# Substitutions in a nanobody against a polymerase nucleotidyl transferase domain-containing protein

The target is a polymerase nucleotidyl transferase domain-containing protein from Pseudomonadota.

Target sequence: MKRLPIDQETLKNLCQKYRIRRLALFGSVLKGTENLDSDIDLIVEFYQDTQPTLFDLVMMEEAFSKLMKRPVDLRTPAELSRYFRKQVLEEAEVQYESA

Starting nanobody (each chain is numbered sequentially): QVQLVESGGGSVQAGGSLRLSCAASGNVPSIFLVGWFRQAPGKEREGVAALYIDDGQTYYADSVKGRFTVSLDNAKNTVYLQMNSLKPEDTALYYCAAKAPRPGYPPDDGPSRLYWGQGTQVTVSA

Here is the predicted structure of the unmutated complex.
């Protein structure tokens, strides 16, 4: 199981700051096909009352990238193709989830 | 891979205008989203304007709507930010940003990568 390169308290605080309900790893890092400079691919889900803007998502992506010291691709489930979405969500590995 | 170089920053009096330019090079045809962000001293970087390449849809921060216009010149691979009716509150380091599919992945379904320029300073005097 792959863990994000970030301590768990920092991850928790950042997810709480952004009102993230669930954060999951997918893509090449999860499947073990990455090289040393591979991006970290994350699926993010927010609480229902949270509607981040395009700009908010870009800045969150940058914040995670800085803390993890690797480029991050941060996506909501809606940003996945409907033909790919089910497979990605089934194969993704949860890294943070609120109660 | 994508490289972005901003230009056009400078000093201007309140009420004035500036046009920022962002020249893109590298894998430019794969870029699907371009935009401008800014960071004032002591503040977090914030979004200003963005444009989706395929349908031309634009987005603006509420603080700049009606004053700023983002546009694209495909022939020059250059994104512009026209800034009119400038206010001292617009003083910031302005960054160009672009998103493109990560190399080796399908453009529609694959992961993307975010690229930043180094920034250009805009200073608006009262």
């Amino acid at each position: 199981m792959k863990r994000l390169p970030i301590d768990q308290e920092t991850l928790k605080n950042l997810c709480q700051k952004y009102r993230i309900r669930r954060l999951a790893l997918f893509g090449s890092v999860l499947k073990g096909t990455e090289n040393l400079d591979s991006d970290i691919d994350l699926i993010v889900e927010f609480y229902q009352d949270t509607q981040p803007t395009l700009f908010d998502l870009v800045m969150m992506e940058e914040a995670f990238s800085k803390l993890m010291k690797r480029p991050v691709d941060l996506r909501t489930p809606a940003e996945l193709s409907r033909y790919f979405r089910k497979q990605v969500l089934e194969e993704a590995e949860v890294q943070y989830e609120s109660a | 891979q994508v490289q972005l170089v901003e230009s056009g920053g400078g000093s201007v009096q309140a009420g004035g205008s500036l046009r920022l330019s962002c020249a893109a090079s590298g894998n430019v045809p794969s870029i699907f989203l371009v935009g401008w962000f800014r960071q004032a001293p002591g503040k977090e970087r914030e979004g200003v304007a963005a444009l989706y390449i395929d349908d031309g849809q634009t987005y603006y921060a509420d603080s700049v709507k009606g004053r700023f216009t983002v546009s694209l010149d495909n022939a020059k691979n250059t994104v512009y930010l026209q800034m009119n009716s400038l206010k001292p509150e617009d003083t910031a380091l302005y960054y160009c940003a672009a998103k493109a599919p990560r190399p080796g992945y399908p453009p529609d379904d694959g992961p993307s990568r975010l690229y930043w320029g180094q920034g250009t300073q805009v200073t608006v005097s009262a």

All structures and binding outcomes here are computed predictions, not measurements.

## Round 1

Does Lys99→Gly/Leu114→Val in the binder's CDR3 strengthen or weaken the complex?

Result: It greatly weakens the predicted complex. Lys99 originally forms a salt bridge with target Glu61, and Leu114 rests against target Val58. The variant cannot be placed reliably, perhaps because the shortened residues no longer reach that helix.

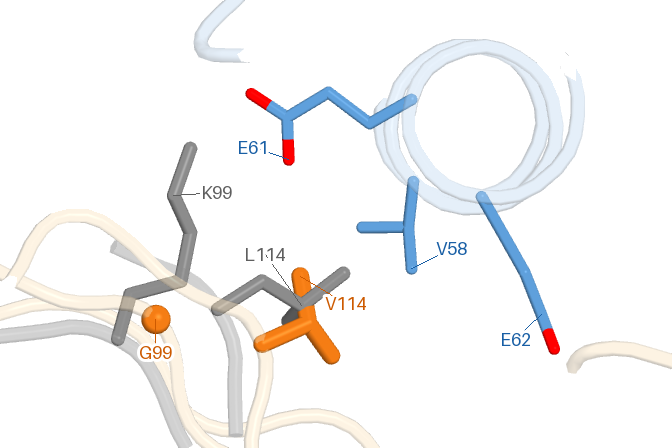
Lys99→Gly/Leu114→Val near target Val58, Glu61 and Glu62, with old side chains gray, new ones orange and target residues blue. Dashes in these pictures mark polar contacts in a single prediction; a bond that most other predictions lack is treated as absent in the text.

## Round 2

Where does Asp109→Glu/Arg113→Lys stand relative to the running best, still the starting design?

Result: Behind it in predicted binding. Glu109 reaches target Ser81 and Phe84, but Lys113 loses arginine's salt bridge to target Asp39, suggesting that charge alone is insufficient. Binder Tyr59 and Trp116 also lose packing.

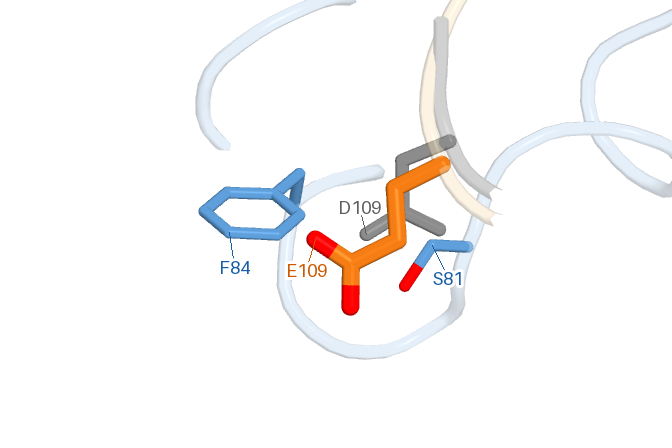
Asp109→Glu beside target Ser81 and Phe84.

## Round 3

Does Ala50→Val/Pro111→Lys improve or worsen binding?

Result: It worsens predicted binding. Val50 still meets target Phe55, while Lys111 gains a salt bridge to target Asp41 and gives up proline's packing against target Asp73. Target Leu54 exchanges binder Leu33 and Tyr59 for Tyr52. The lost packing may outweigh the new charge pair.

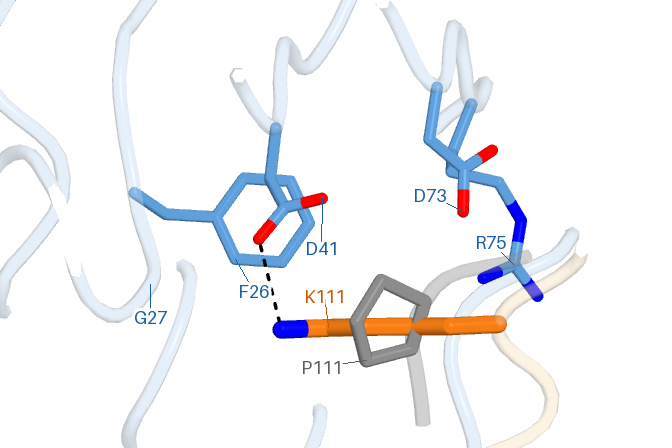
Pro111→Lys near target Asp41, Asp73 and Arg75.

## Round 4

Does Gly110→Pro/Ser112→Thr strengthen or weaken the complex?

Result: Neither, by prediction. Both positions keep their backbone hydrogen bonds, to target Arg75 and Asp73 respectively, and Thr112 adds a hydrogen bond to the latter. Binder Asp109 also pairs with target Arg75. The added contacts bring no evident benefit.

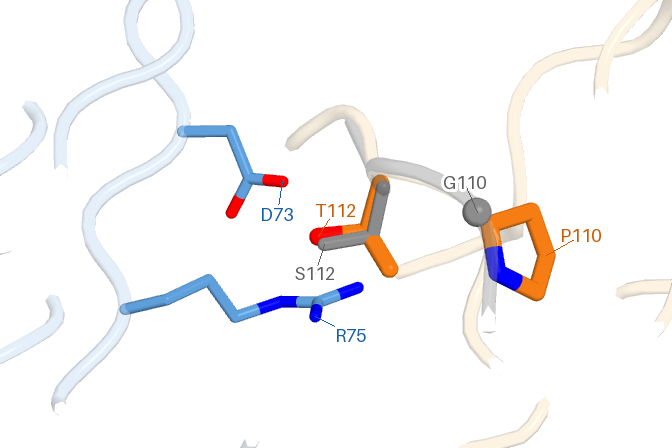
Gly110→Pro/Ser112→Thr beside target Asp73 and Arg75.

## Round 5

Where does Tyr52→Ser/Leu114→Met stand against the running best?

Result: Behind it in modelled binding. Ser52 loses tyrosine's glancing contact with target Leu54. Met114 covers target Val58 as leucine does, but binder Trp116 parts from target Met59, so the hydrophobic fit may be looser.

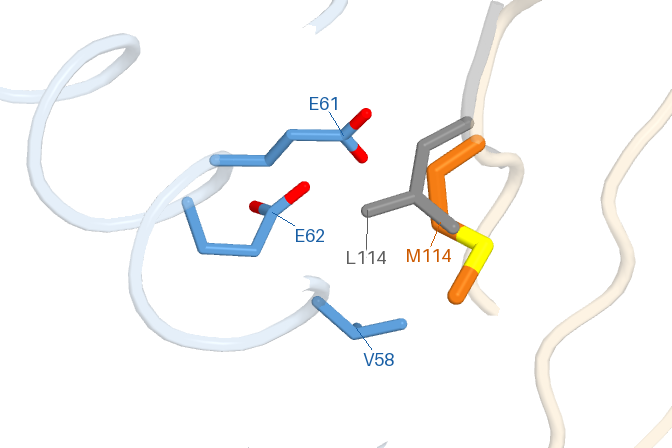
Leu114→Met near target Val58, Glu61 and Glu62.

## Round 6

Does Leu33→Asp/Asp109→Glu improve or worsen binding?

Result: It is predicted to worsen it. Leu33 in CDR1 lies against target Leu54, whereas Asp33 finds no lasting partner, plausibly because a carboxylate suits that nonpolar surface poorly. Glu109 gains packing against target Phe84, but binder Glu44 loses its salt bridge to target Lys17.

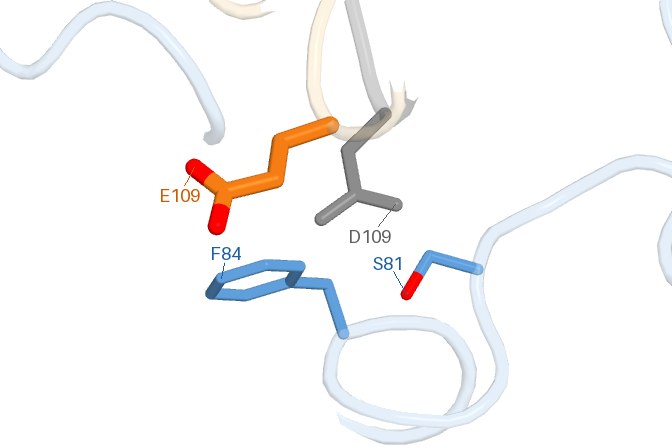
Asp109→Glu with target Ser81 and Phe84.

## Round 7

Does Tyr59→Phe/Asp109→Asn strengthen or weaken the complex?

Result: It strengthens the predicted complex. Phe59 keeps the contact with target Leu54 without a hydroxyl. Where Asp109 only grazes the target, neutral Asn109 makes a backbone hydrogen bond to its Arg75 and packs against its Ser81. Binder Tyr105 also engages target Gly27, Gln87 and Val88. Either substitution could be responsible, and both carry forward.

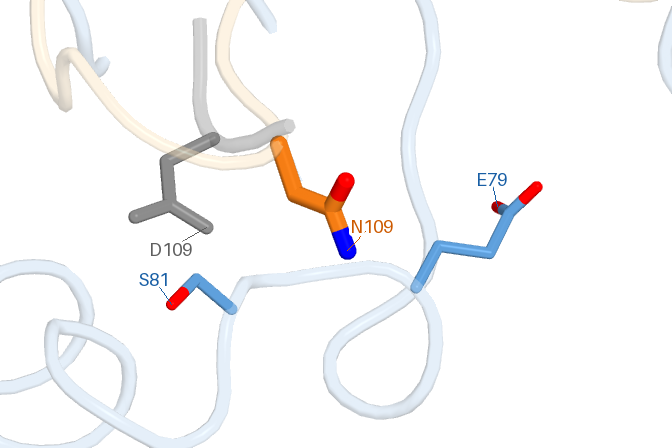
Asp109→Asn near target Glu79 and Ser81.

## Round 8

Where does Asn109→Asp/Pro111→Ala stand relative to the new running best?

Result: Ahead of it in predicted binding. Restoring Asp109 gives up asparagine's contacts, and Ala111, like the proline it replaces, only brushes the target. Binder Tyr105 loses its recent contacts, but Arg102 gains a salt bridge to target Asp73, despite nearing target Arg75, and Trp116 regains target Met59. Removing a rigid proline may let the loop resettle. Both substitutions are kept.

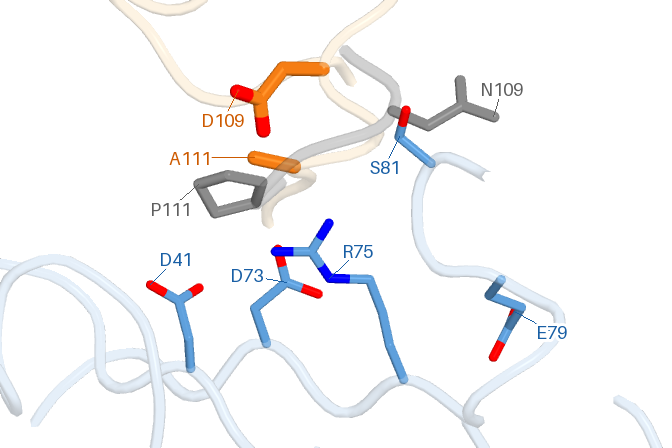
Asn109→Asp/Pro111→Ala near target Asp73, Arg75 and Ser81.

## Round 9

Does Phe59→Leu/Ser112→Gly improve or worsen binding?

Result: It sharply worsens predicted binding. Leu59 retains packing against target Leu54 and Phe55, and Gly112 retains the backbone hydrogen bond to target Asp73. The contacts do not explain the drop.

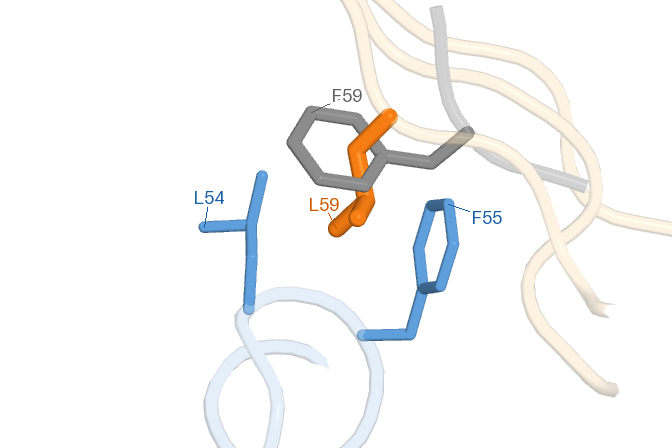
Phe59→Leu beside target Leu54 and Phe55.

## Round 10

Does Arg102→Lys/Arg113→Tyr strengthen or weaken the complex?

Result: It greatly weakens the modelled complex. In the running best, Arg102 forms salt bridges with target Asp39, Asp41 and Asp73, and Arg113 with target Asp39. No dependable bound arrangement remains. Lysine probably cannot span carboxylates as arginine's broad guanidinium group does, and tyrosine is uncharged.

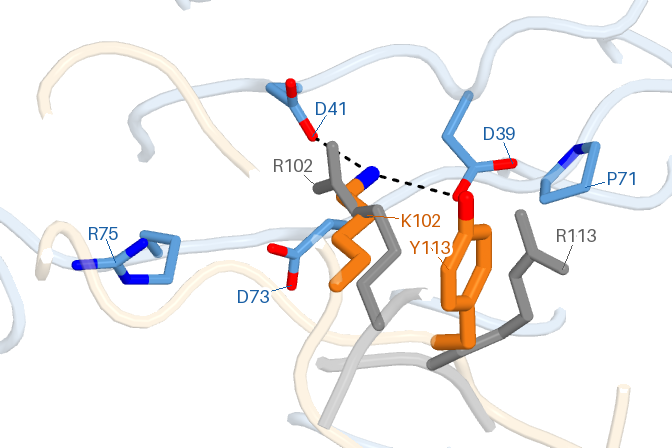
Arg102→Lys/Arg113→Tyr near target Asp39, Asp41 and Asp73.

## Round 11

Where does Arg102→Gly/Arg113→Asn stand against the running best?

Result: Far behind in predicted binding. Both salt-bridging arginines become neutral, and the binder's placement turns uncertain. This fits an acidic target patch that needs positive partners.

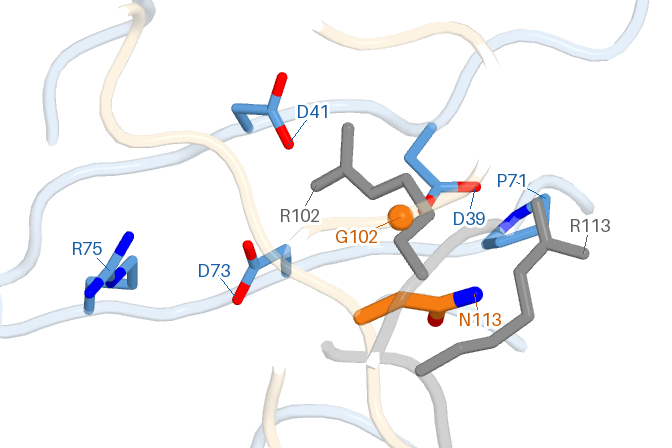
Arg102→Gly/Arg113→Asn near target Asp39, Asp41 and Asp73.

## Round 12

Does Ser112→Asp/Arg113→Lys improve or worsen binding?

Result: Computed binding is far worse. Ser112's backbone hydrogen bond to target Asp73 and Arg113's salt bridge to target Asp39 give way to an unreliable model. Asp112 may be repelled by these aspartates, though the lysine could also contribute, as in round 2.

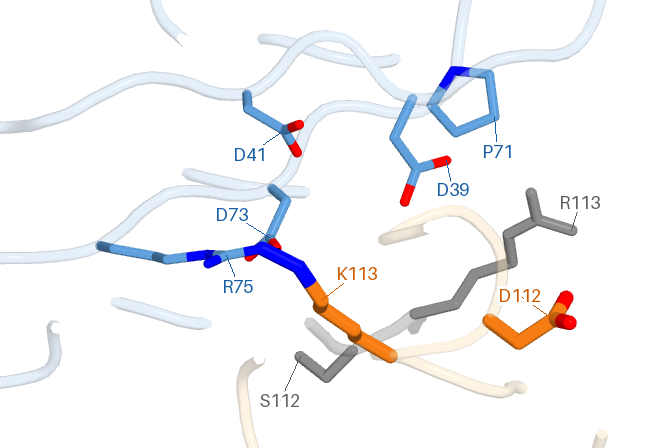
Ser112→Asp/Arg113→Lys near target Asp39, Pro71 and Asp73.

## Round 13

Does Ala50→Phe/Phe59→Ser in CDR2 strengthen or weaken the complex?

Result: It is predicted to weaken it. Phe50 extends alanine's contact with target Phe55 to Leu54 and Val58, while Ser59 leaves target Leu54 and only skims Phe55. A ring at binder position 50 apparently does not replace one at 59.

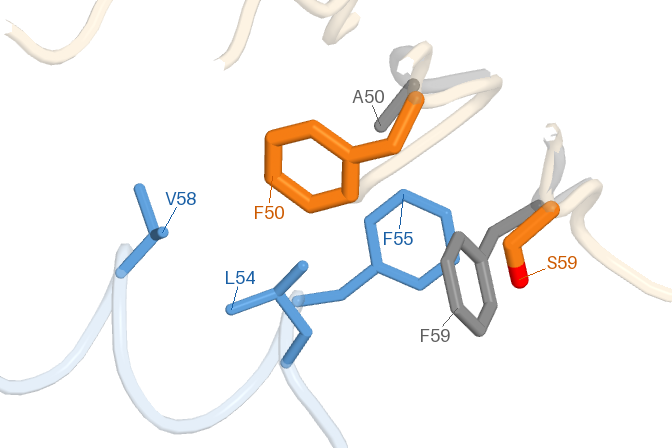
Ala50→Phe/Phe59→Ser beside target Leu54, Phe55 and Val58.

## Round 14

Where does Arg102→Leu/Asp109→Glu stand relative to the running best?

Result: Far behind in expected binding. No trustworthy complex emerges. Leucine cannot reproduce Arg102's salt bridges, a likelier cause than altering Asp109's faint contact with target Arg75, although every variant with Glu109 so far falls behind.

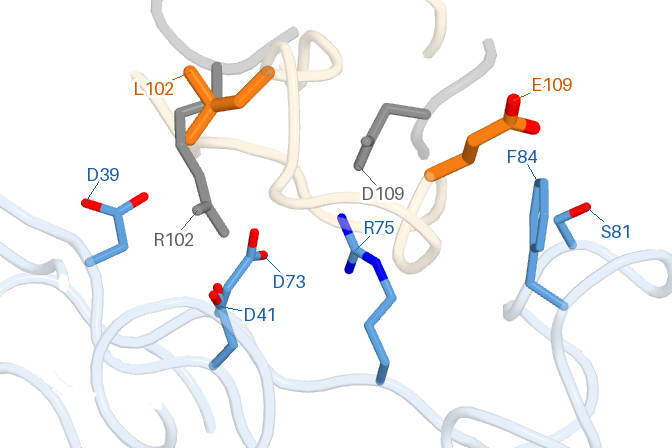
Arg102→Leu/Asp109→Glu near target Asp39, Asp41, Asp73 and Arg75.

## Round 15

Does Tyr52→His/Ser112→Tyr improve or worsen binding?

Result: It greatly worsens predicted binding. His52 loses the packing that Tyr52 now makes against target Leu54. Tyr112 preserves the backbone hydrogen bond to target Asp73. Its bulk may strain the loop, but the contacts hardly account for so large a loss.

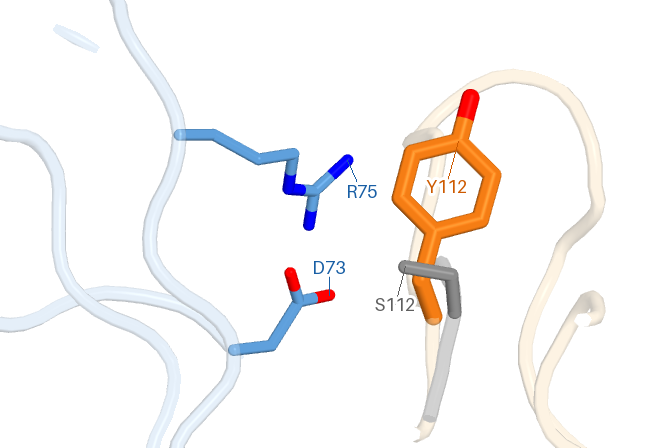
Ser112→Tyr beside target Asp73 and Arg75.

## Round 16

Does Gly110→Arg/Ala111→Met strengthen or weaken the complex?

Result: It weakens the predicted complex. Both old residues touch the target only lightly. Arg110 makes a backbone hydrogen bond to target Arg75, and Met111 nestles against target Phe26, Leu30, Lys31 and Asp41. These gains leave the decline unexplained.

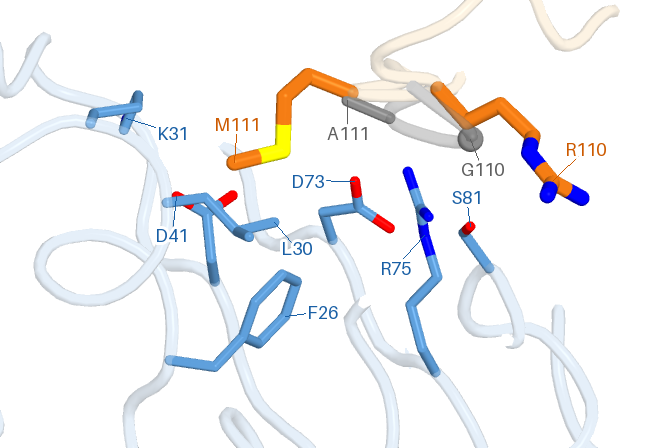
Gly110→Arg/Ala111→Met near target Phe26, Leu30, Lys31, Asp41 and Arg75.

## Round 17

Where does Pro101→Tyr/Asp109→Trp stand against the running best?

Result: Ahead of it in predicted binding. Trp109 replaces a marginal contact with packing against target Val29, Leu30 and Phe84 and a backbone hydrogen bond to target Arg75. Its indole plausibly suits this nonpolar patch. Binder Tyr105 also settles against target Leu30 and Leu36. Position 101 has no persistent contact before or after, but could reshape CDR3. Both substitutions carry forward.

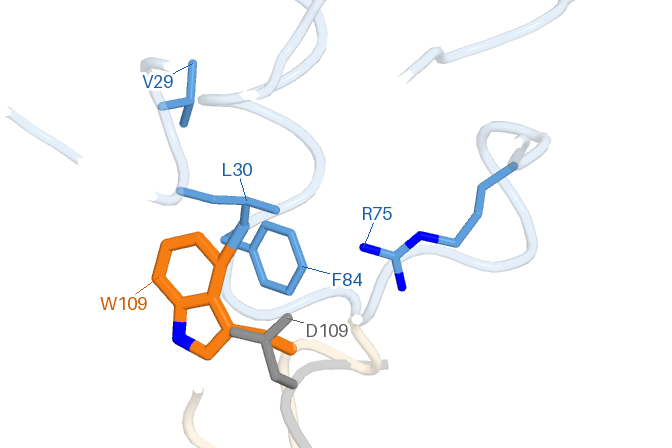
Asp109→Trp near target Val29, Leu30, Arg75 and Phe84.

## Round 18

Does Asp55→Asn/Trp109→Asp improve or worsen binding?

Result: Neither; the prediction looks neutral. Binder position 55 has no stable target contact either way. Asp109 keeps the backbone hydrogen bond and trades tryptophan's packing for a salt bridge to target Arg75 and a hydrogen bond to target Ser28. These polar contacts may compensate, or Tyr101 may underlie the previous gain. The running best keeps Asp55 and Trp109.

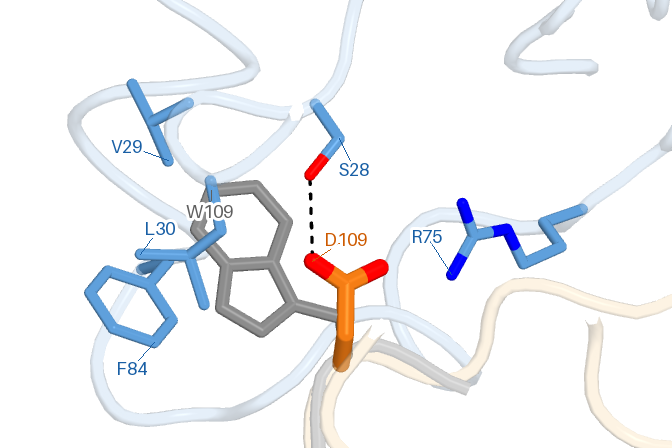
Trp109→Asp near target Ser28, Leu30, Arg75 and Phe84.

## Round 19

Does Ser112→Ile/Leu114→Phe strengthen or weaken the complex?

Result: It severely weakens the predicted complex. Beforehand, Ser112 has its backbone hydrogen bond to target Asp73, and Leu114 fits against target Val58 and Glu62. The variant has no convincing placement, possibly because the larger side chains crowd the interface.

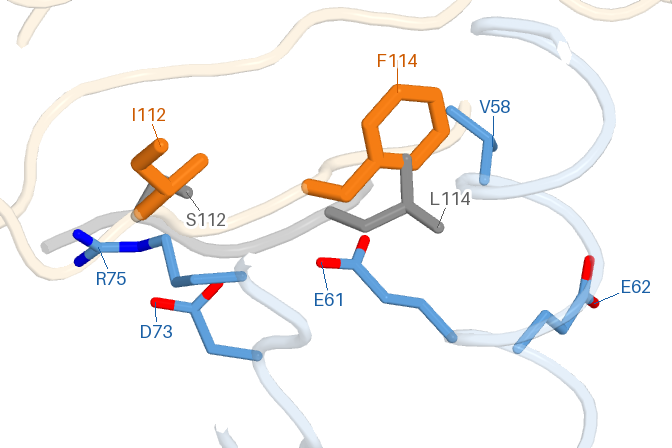
Ser112→Ile/Leu114→Phe near target Val58, Glu62 and Asp73.

## The overall best design

The round 17 design is best, with predicted binding far better than the start. It carries Tyr59→Phe/Pro101→Tyr/Asp109→Trp/Pro111→Ala.

Final sequence: QVQLVESGGGSVQAGGSLRLSCAASGNVPSIFLVGWFRQAPGKEREGVAALYIDDGQTFYADSVKGRFTVSLDNAKNTVYLQMNSLKPEDTALYYCAAKAYRPGYPPDWGASRLYWGQGTQVTVSA

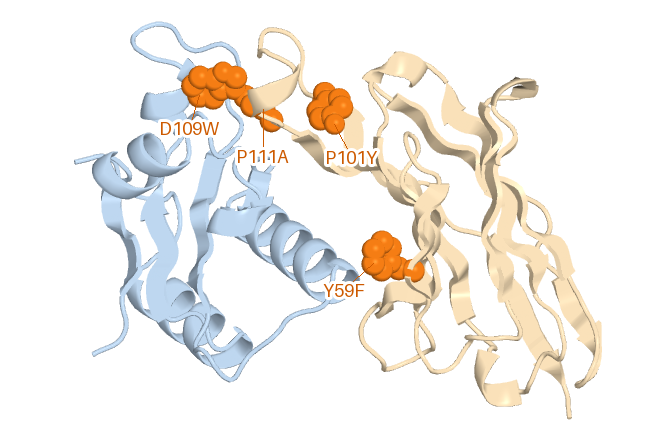
The final complex, with the target pale blue, the binder pale orange and side chains that differ from the start as orange spheres.

## What this target wants from a binder

The predictions favor arginines at binder positions 102 and 113, facing the acidic patch around target Asp39, and Lys99 opposite target Glu61. They favor hydrophobic cover for target Leu54, Phe55, Val58 and Met59, supplied by binder Leu33, Phe37, Ala50, Leu114, Trp116 and an aromatic ring at 59.

Binder positions 109, 110 and 112 hold target Arg75 and Asp73 through backbone hydrogen bonds. Position 112 fares best with a small hydroxyl side chain, serine or threonine, and 111 with alanine. Alongside Tyr101, position 109 accepts tryptophan or aspartate.

Because the substitutions come in pairs, single-position lessons are inferences. The predictions argue against replacing either arginine or Leu114, putting charge at 33, lengthening 111, or giving 112 glycine, an acid or a bulky side chain.